# Mutating a minibinder against a phage tail protein

The target is a phage tail protein from Lactobacillaceae.

Target sequence: MSVKISAKQELGVTKLFEVKESNKNIRATWELQKMMTKLSIVQETVGDSPADFEKVIDTMLDVQTKTINYIVNTLGLDDKQAAKVDEMEFNDTMTFAVRISSELLHIEAQPADEKETGLED

Starting binder: SKFRFFRLPAPVLLFQFQFIAHFKKNGTEEEFKEMFGDDDDDDGYTVEELLTELAKILVKMMSSKEVSDDEKKQIRDFLKNNGFEDYLDQ

A model of the two together, with the target as the first chain:
């Protein structure tokens, strides 16, 4: 199975990227989300020591690098497109990666609306 | 004063929560252990522990001046829609 992912807002291209729901792509998605979750928790649990400061910075840099690589590899971007991702603001890069992850795993990144889908089917 | 490097976007945090909750709901224990089962010394997080830590972060954002009213509404709606509204009363 595969999903078709738009990058029009991020990369300015109209084509849809076809991404296989392969073990490789799913594992890469899970590894990235683990690292991003680690960053969330590290920032809230470390103290104010110089060692804790370095830990947060190192974690941020690692997440930034892996987020960019995930987008590039999962969508199969060429060098020009990859450079555009590298030029994005970090928050936008993370949001982009989360949307890709959401679509690949079929897990909503945004809160569900109140449509209540009370259909028990 | 205490330094703060970076606030993660609310959509990212909400997806992190939903991603972890997916394992609780769908029970792919083997995949969860591969990703989040770290050391034998009980240093790894369980699904419930990860959700609790993420919920604490979301609750802190509800009290932050740096979080917009729109983001606070998004967090509140998410917690209600996913059955975690009890954290709002803490």
């Amino acid at each position: 199975m595969s999903v078709k992912i738009s990058a029009k807002q991020e990369l300015g291209v109209t084509k849809l990227f076809e991404v296989k729901e392969s073990n490789k792509n799913i594992r890469a998605t899970w590894e990235l989300q683990k690292m991003m979750t680690k960053l969330s928790i590290v920032q809230e649990t470390v103290g104010d020591s110089p060692a804790d400061f370095e830990k947060v910075i190192d974690t941020m840099l690692d997440v930034q690098t892996k987020t960019i690589n995930y987008i590039v590899n999962t969508l199969g971007l060429d060098d020009k497109q990859a450079a555009k991702v590298d030029e994005m603001e970090f928050n936008d890069t993370m949001t982009f990666a989360v949307r890709i992850s959401s679509e690949l795993l079929h897990i909503e990144a945004q809160p569900a609306d109140e449509k209540e889908t009370g259909l028990e089917d | 004063s205490k330094f703060r490097f970076f606030r993660l976007p609310a959509p990212v945090l909400l997806f992190q929560f939903q991603f972890i909750a997916h394992f609780k709901k769908n029970g792919t224990e083997e995949e969860f252990k591969e990703m989040f089962g770290d050391d034998d010394d009980d240093d790894g997080y369980t699904v419930e522990e990860l959700l609790t830590e993420l919920a604490k972060i979301l609750v802190k954002m509800m009290s932050s001046k740096e979080v917009s009213d729109d983001e606070k509404k998004q967090i509140r709606d998410f917690l209600k829609n996913n059955g975690f509204e009890d954290y709002l009363d803490q």

Every structure and binding effect described here is computed rather than measured.

## Variant 1

With F to I at position 6, the binder's predicted hold on the target is essentially unchanged. In helix 1, I6 keeps the backbone hydrogen bond to target Q43 and the packing against M60 and F90, but loses M94. An aromatic ring seems unnecessary here. The starting design remains the parent, the best design so far and the basis of the next variant.

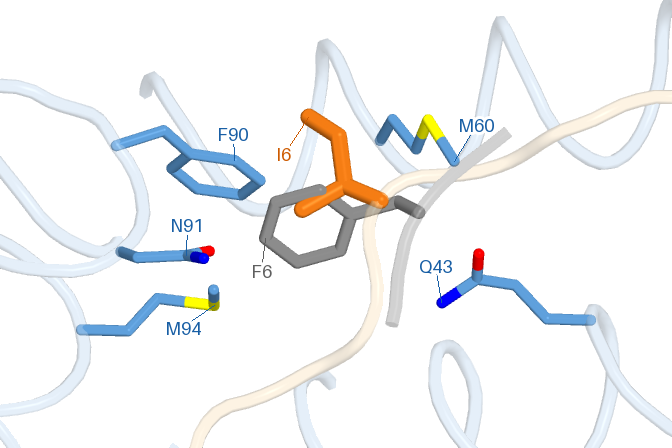
F to I at position 6 (old side chain gray, new orange), with target Q43, M60, F90 and M94 in blue. Only one of the repeated predictions is pictured each time, with dashes for its possible hydrogen bonds; a bond that most other predictions lack is treated as absent in the text.

## Variant 2

With R to N at position 4, L to Y at 8, Q to E at 16 and F to Q at 36, the binder may well bind much as before, according to prediction. Loop residue Y8 adds target L39, E16 keeps a hydrogen bond to target S40 but loses that to M36, and Q36 still meets target K34. Binder position 4 stays unengaged, and the parent stands.

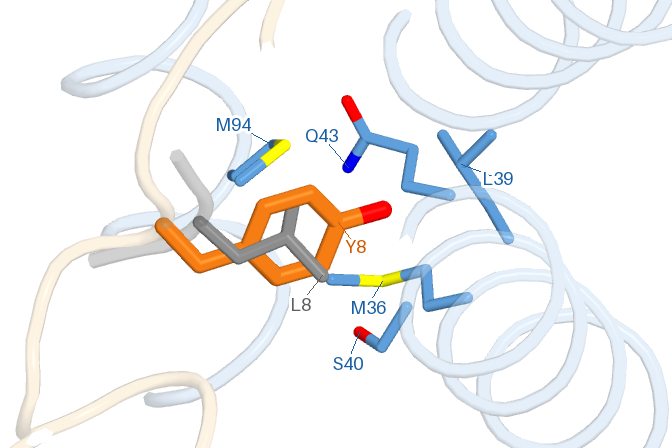
L to Y at position 8, beside target L39, S40 and M94.

## Variant 3

I'd call F to H at position 5 neutral for predicted binding. In helix 1, F5 rests against target F53 and I57, whereas the more polar histidine finds no lasting partner. That hydrophobic contact apparently contributes little. The mutation is not kept.

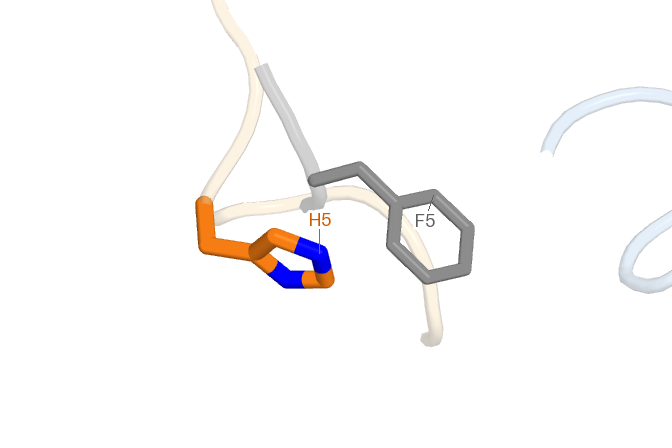
F to H at position 5, with the old binder overlaid on the new pose and no target residue near enough to draw.

## Variant 4

The predicted consequence of F to E at position 3 is preserved binding. Glutamate gives up the contact with target F53, again suggesting that the start of helix 1 bears little load. The parent is unchanged.

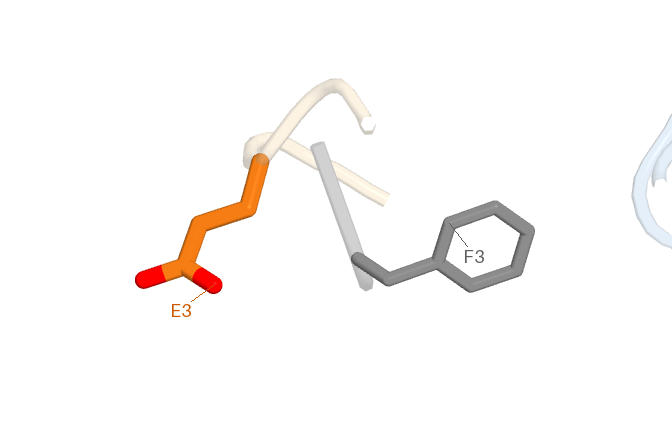
F to E at position 3, with the old binder overlaid on the new pose and no target residue within drawing range.

## Variant 5

Mutating F to R at position 32 leaves computed affinity roughly matched to the parent. Neither side chain steadily engages the target from this spot in helix 3, which may be why such different chemistry is tolerated. The binder keeps F32.

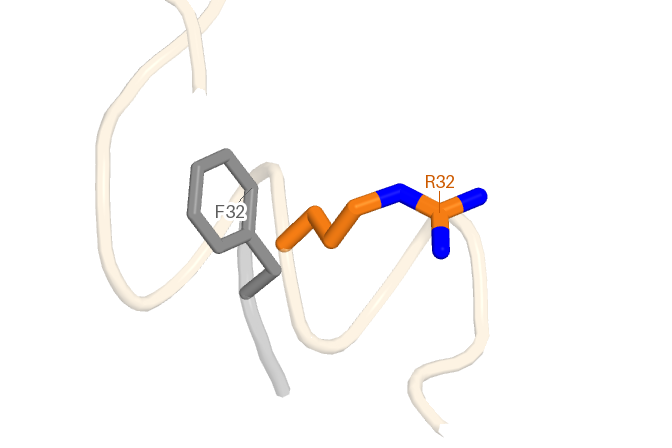
F to R at position 32, with no target residue close enough to show.

## Variant 6

In the variant with Q to E at position 16, M to N at 35, F to D at 36 and I to L at 57, the predicted hold is weaker. The short, polar N35 and D36 abandon their helix 3 contacts with target W30, E31 and K34, a plausible cause. However, E16 also loses target T37 and the hydrogen bond to M36, so blame is uncertain. Binder L57 preserves its predecessor's contacts. The set is dropped.

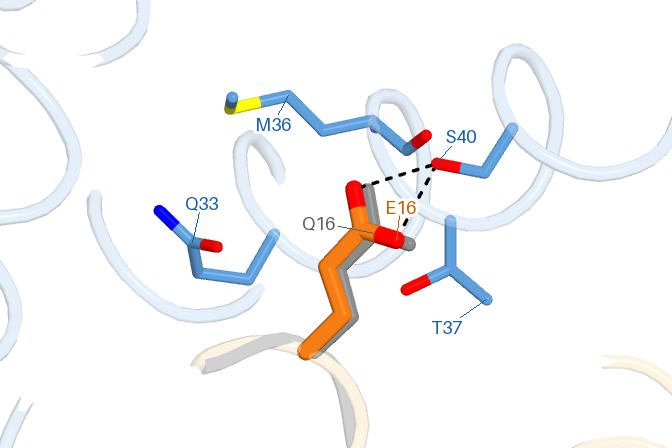
Q to E at position 16, near target Q33, M36, T37 and S40.

## Variant 7

With M to F at position 35, the binder is expected to bind more avidly. F35 retains packing against target W30 and E31 and the backbone hydrogen bond to K34, and now also lies against K34. Neighbouring F36 gains target T37 and K38, including a backbone hydrogen bond to the latter. The rigid ring probably seats helix 3 better against tryptophan and the nonpolar stem of lysine. This variant becomes the parent.

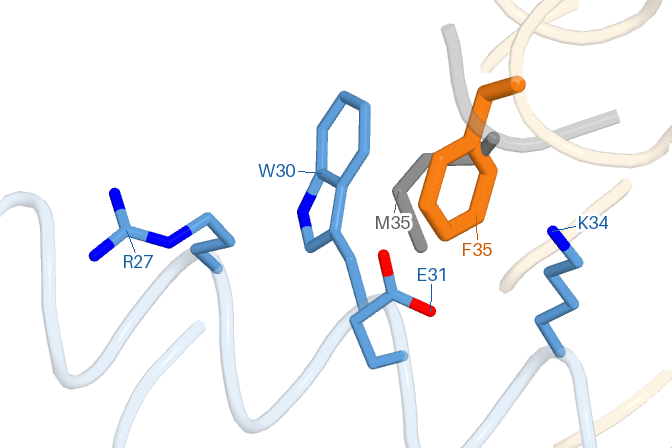
M to F at position 35, with target W30, E31 and K34.

## Variant 8

I'd call Q to K at position 18 a loser for predicted binding. In helix 2, K18 keeps target I107 and adds E108, hydrogen bonding to its backbone. Meanwhile, binder F36 loses target T37 and K38. That distant loss may outweigh the local gain, and the parent stays.

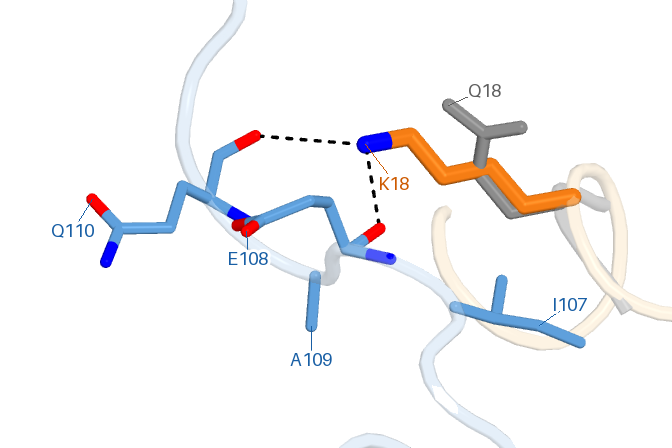
Q to K at position 18, beside target I107 and E108.

## Variant 9

The modelled consequence of F to Y at position 19, I to S at 20, D to Q at 38 and E to F at 53 is weakened binding. Y19 gains hydrogen bonds to target Q33 and T37, and binder F53 adds target E44 and T45. But S20 lets go of target T37, Q38 forfeits salt bridges to target K34 and K38, and binder F36 loses contacts too. These losses may dominate, though no mutation is isolated. None is kept.

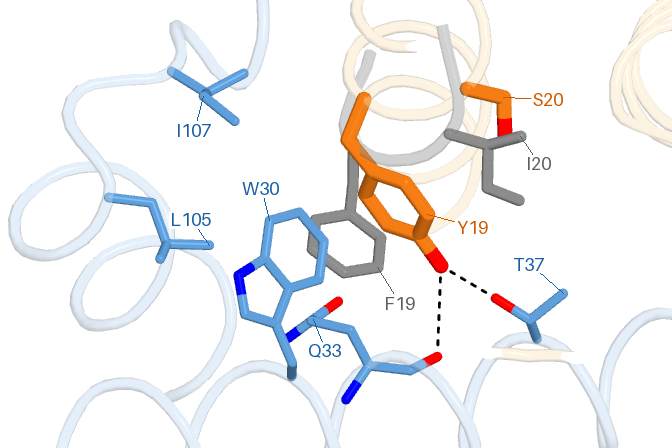
F to Y at position 19 and I to S at 20, among target W30, Q33, T37 and I107.

## Variant 10

Combining F to W at position 15, F to R at 23, F to Y at 35 and K to L at 73 sharply decreases predicted affinity relative to the parent. The binder shifts, and Y35 leaves target W30, E31 and K34 for N23 and I26. W15 occupies much the same pocket, R23 still meets target W30, and L73 has no steady partner. Displacement of helix 3 is a likely factor, but its trigger is unclear. The variant is discarded.

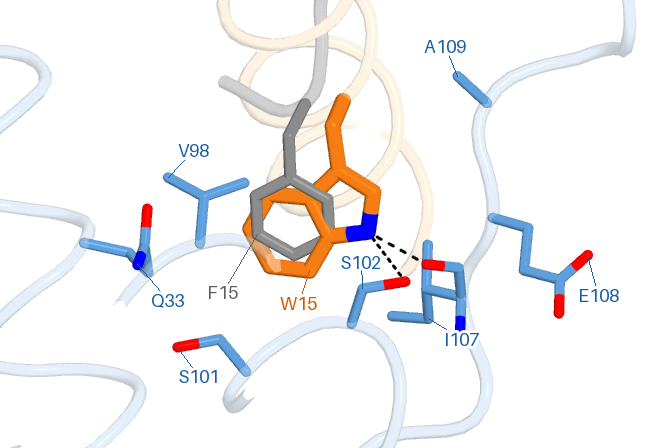
F to W at position 15, amid target Q33, V98, S101, S102 and I107.

## Variant 11

In the variant with F to Y at position 3, the modelled hold is about the same. F3 has no stable contact in the current parent, while Y3 reaches target F53. Regaining this contact seems to matter as little as losing it, and the parent is retained.

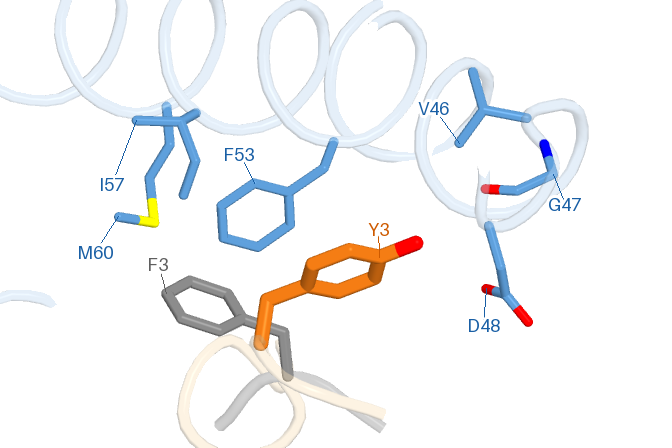
F to Y at position 3, near target D48, F53 and I57.

## Variant 12

With R to V at position 7, F to V at 36, L to N at 54 and I to V at 57, the binder is predicted to bind far less avidly. It cannot be placed reliably, so its new contacts are unknown. In the parent, R7 and L54 only graze the target, while F36 covers target K34, T37 and K38, and binder I57 meets target S40 and E44. Shrinking those hydrophobic side chains might undermine the interface or the fold. The parent stands.

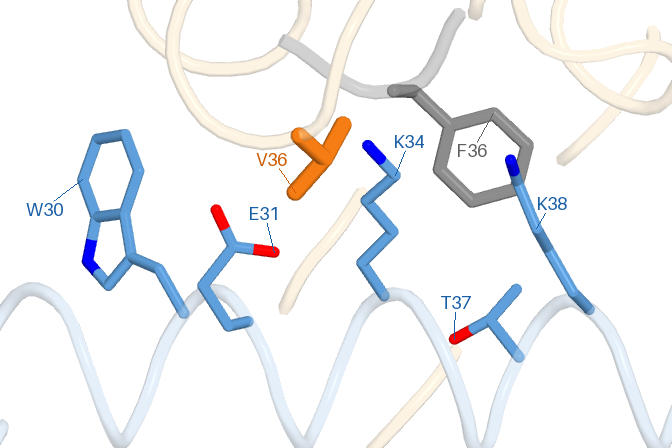
F to V at position 36, with the variant overlaid on the earlier pose beside target K34, T37 and K38.

## Variant 13

I'd call the combination of Q to F at position 16, F to Q at 19, D to Q at 38 and Y to G at 45 a heavy loser for predicted binding. F16 cannot reproduce glutamine's hydrogen bonds to target M36 and S40, and Q19 keeps only target W30. Binder position 38 loses its salt bridges, G45 releases target I41, and the binder settles differently. Any of these could contribute, and all the mutations are dropped.

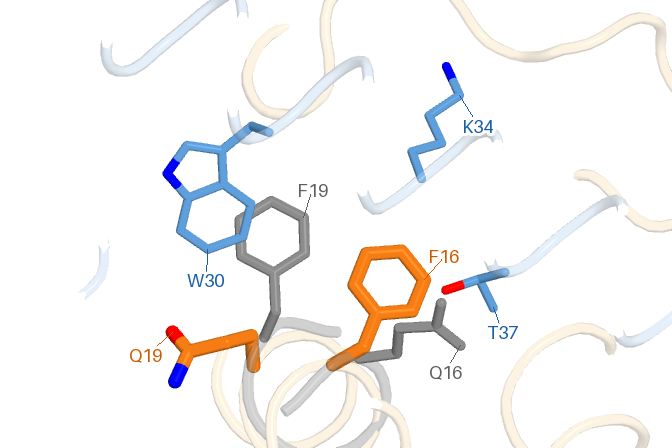
Q to F at position 16 and F to Q at 19, with the old binder overlaid on the new pose near target W30, K34 and T37.

## Variant 14

The predicted consequence of F to Y at position 3, F to L at 6, H to Q at 22 and F to L at 78 is strengthened binding. Y3 reaches target F53, and L6 picks up target M60 while keeping the backbone hydrogen bond to Q43. Q22 still touches target I107, and L78 has no lasting contact. Because Y3 alone is neutral, the gain presumably needs another mutation, perhaps leucine fitting against methionine. The whole set enters the parent.

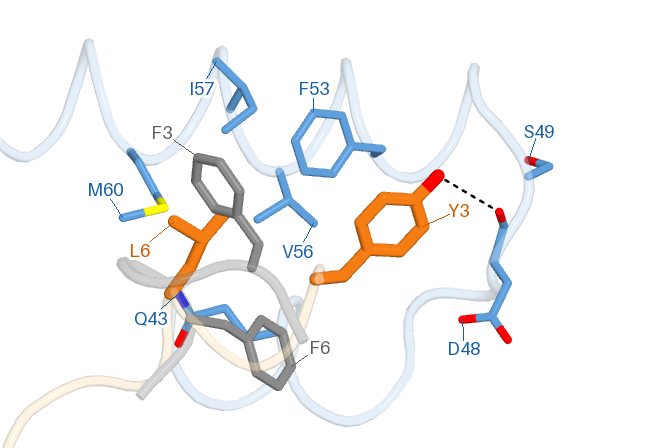
F to L at position 6 and F to Y at 3, with target Q43, F53 and M60.

## Variant 15

Mutating Q to K at position 18, D to E at 38, D to F at 43 and D to K at 70 increases computed affinity relative to the parent. Loop residue F43 newly leans on target K38, and binder F36 recovers its backbone hydrogen bond there, lost in variant 14. K18 trades a hydrogen bond to target E108 for packing against I107, while binder positions 38 and 70 remain unengaged. K18 alone fares worse in an earlier parent, so F43 is a plausible but unproven contributor. All four mutations carry forward.

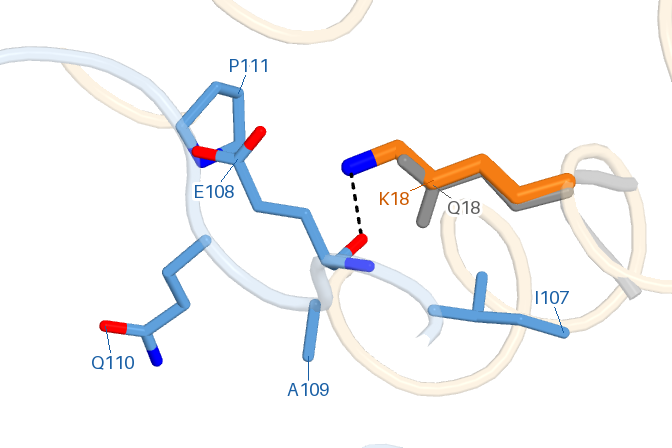
Q to K at position 18, alongside target I107, E108 and A109.

## Variant 16

In the variant with F to L at position 23, the predicted hold is effectively unchanged. Leucine maintains this helix 2 contact with target W30, suggesting that a nonaromatic hydrophobic side chain suffices. The mutation is not adopted.

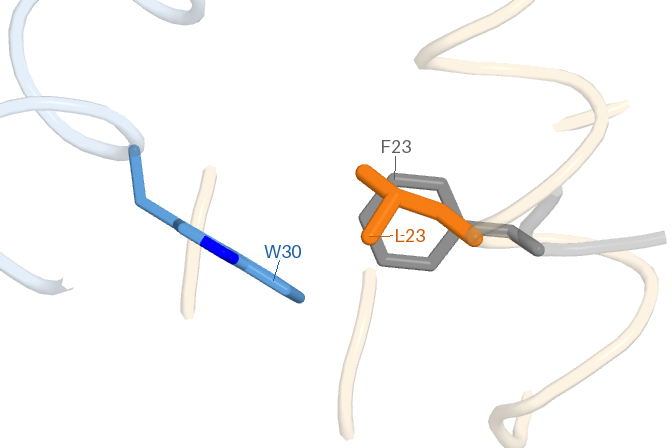
F to L at position 23, next to target W30.

## What the target wants from a binder

The best design is variant 15, which accumulates the mutations of variants 7, 14 and 15 and is predicted to bind far better than the start.

Final binder: SKYRFLRLPAPVLLFQFKFIAQFKKNGTEEEFKEFFGEDDDDFGYTVEELLTELAKILVKMMSSKEVSDKEKKQIRDLLKNNGFEDYLDQ

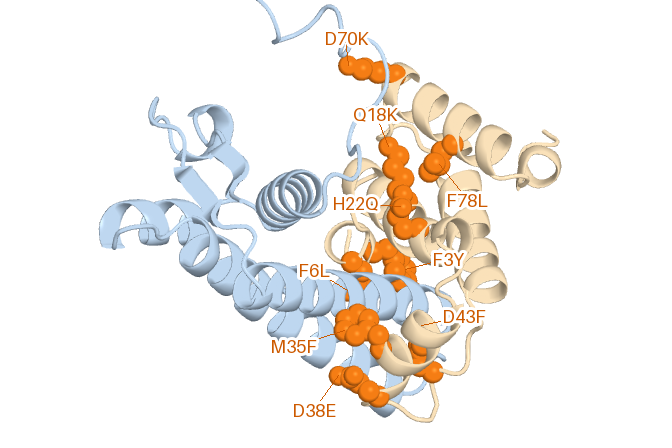
The final complex, with the target pale blue, the binder pale orange and side chains that differ from the start as orange spheres.

The predictions favor a largely hydrophobic face on binder helices 2 and 3. V12 and F15 cover the patch around target V98, while F19, F23 and F35 gather around target W30. Phenylalanine at position 35 is the only mutation that helps on its own. Binder Q16 supplies hydrogen bonds to target M36 and S40. Binder F36 and F43 lie along the stretch from target K34 to K38, and binder D39 forms salt bridges with those lysines.

Around this core, the modelled interface uses aliphatic binder residues, with L6 against target M60, L8 against target M94 and I57 against target S40 and E44. Binder K60 offers E44 a positive charge. Binder positions 3, 5, 23 and 32 tolerate the single mutations tried.

The predictions argue against short polar residues at binder positions 35 and 36 together, shrinking 36 and 57 together, or swapping the polar and aromatic roles of 16 and 19, although each warning comes from a larger set of mutations. They also favor keeping binder F36 against target T37 and K38, since new hydrogen bonds elsewhere do not rescue the variants that lose this packing.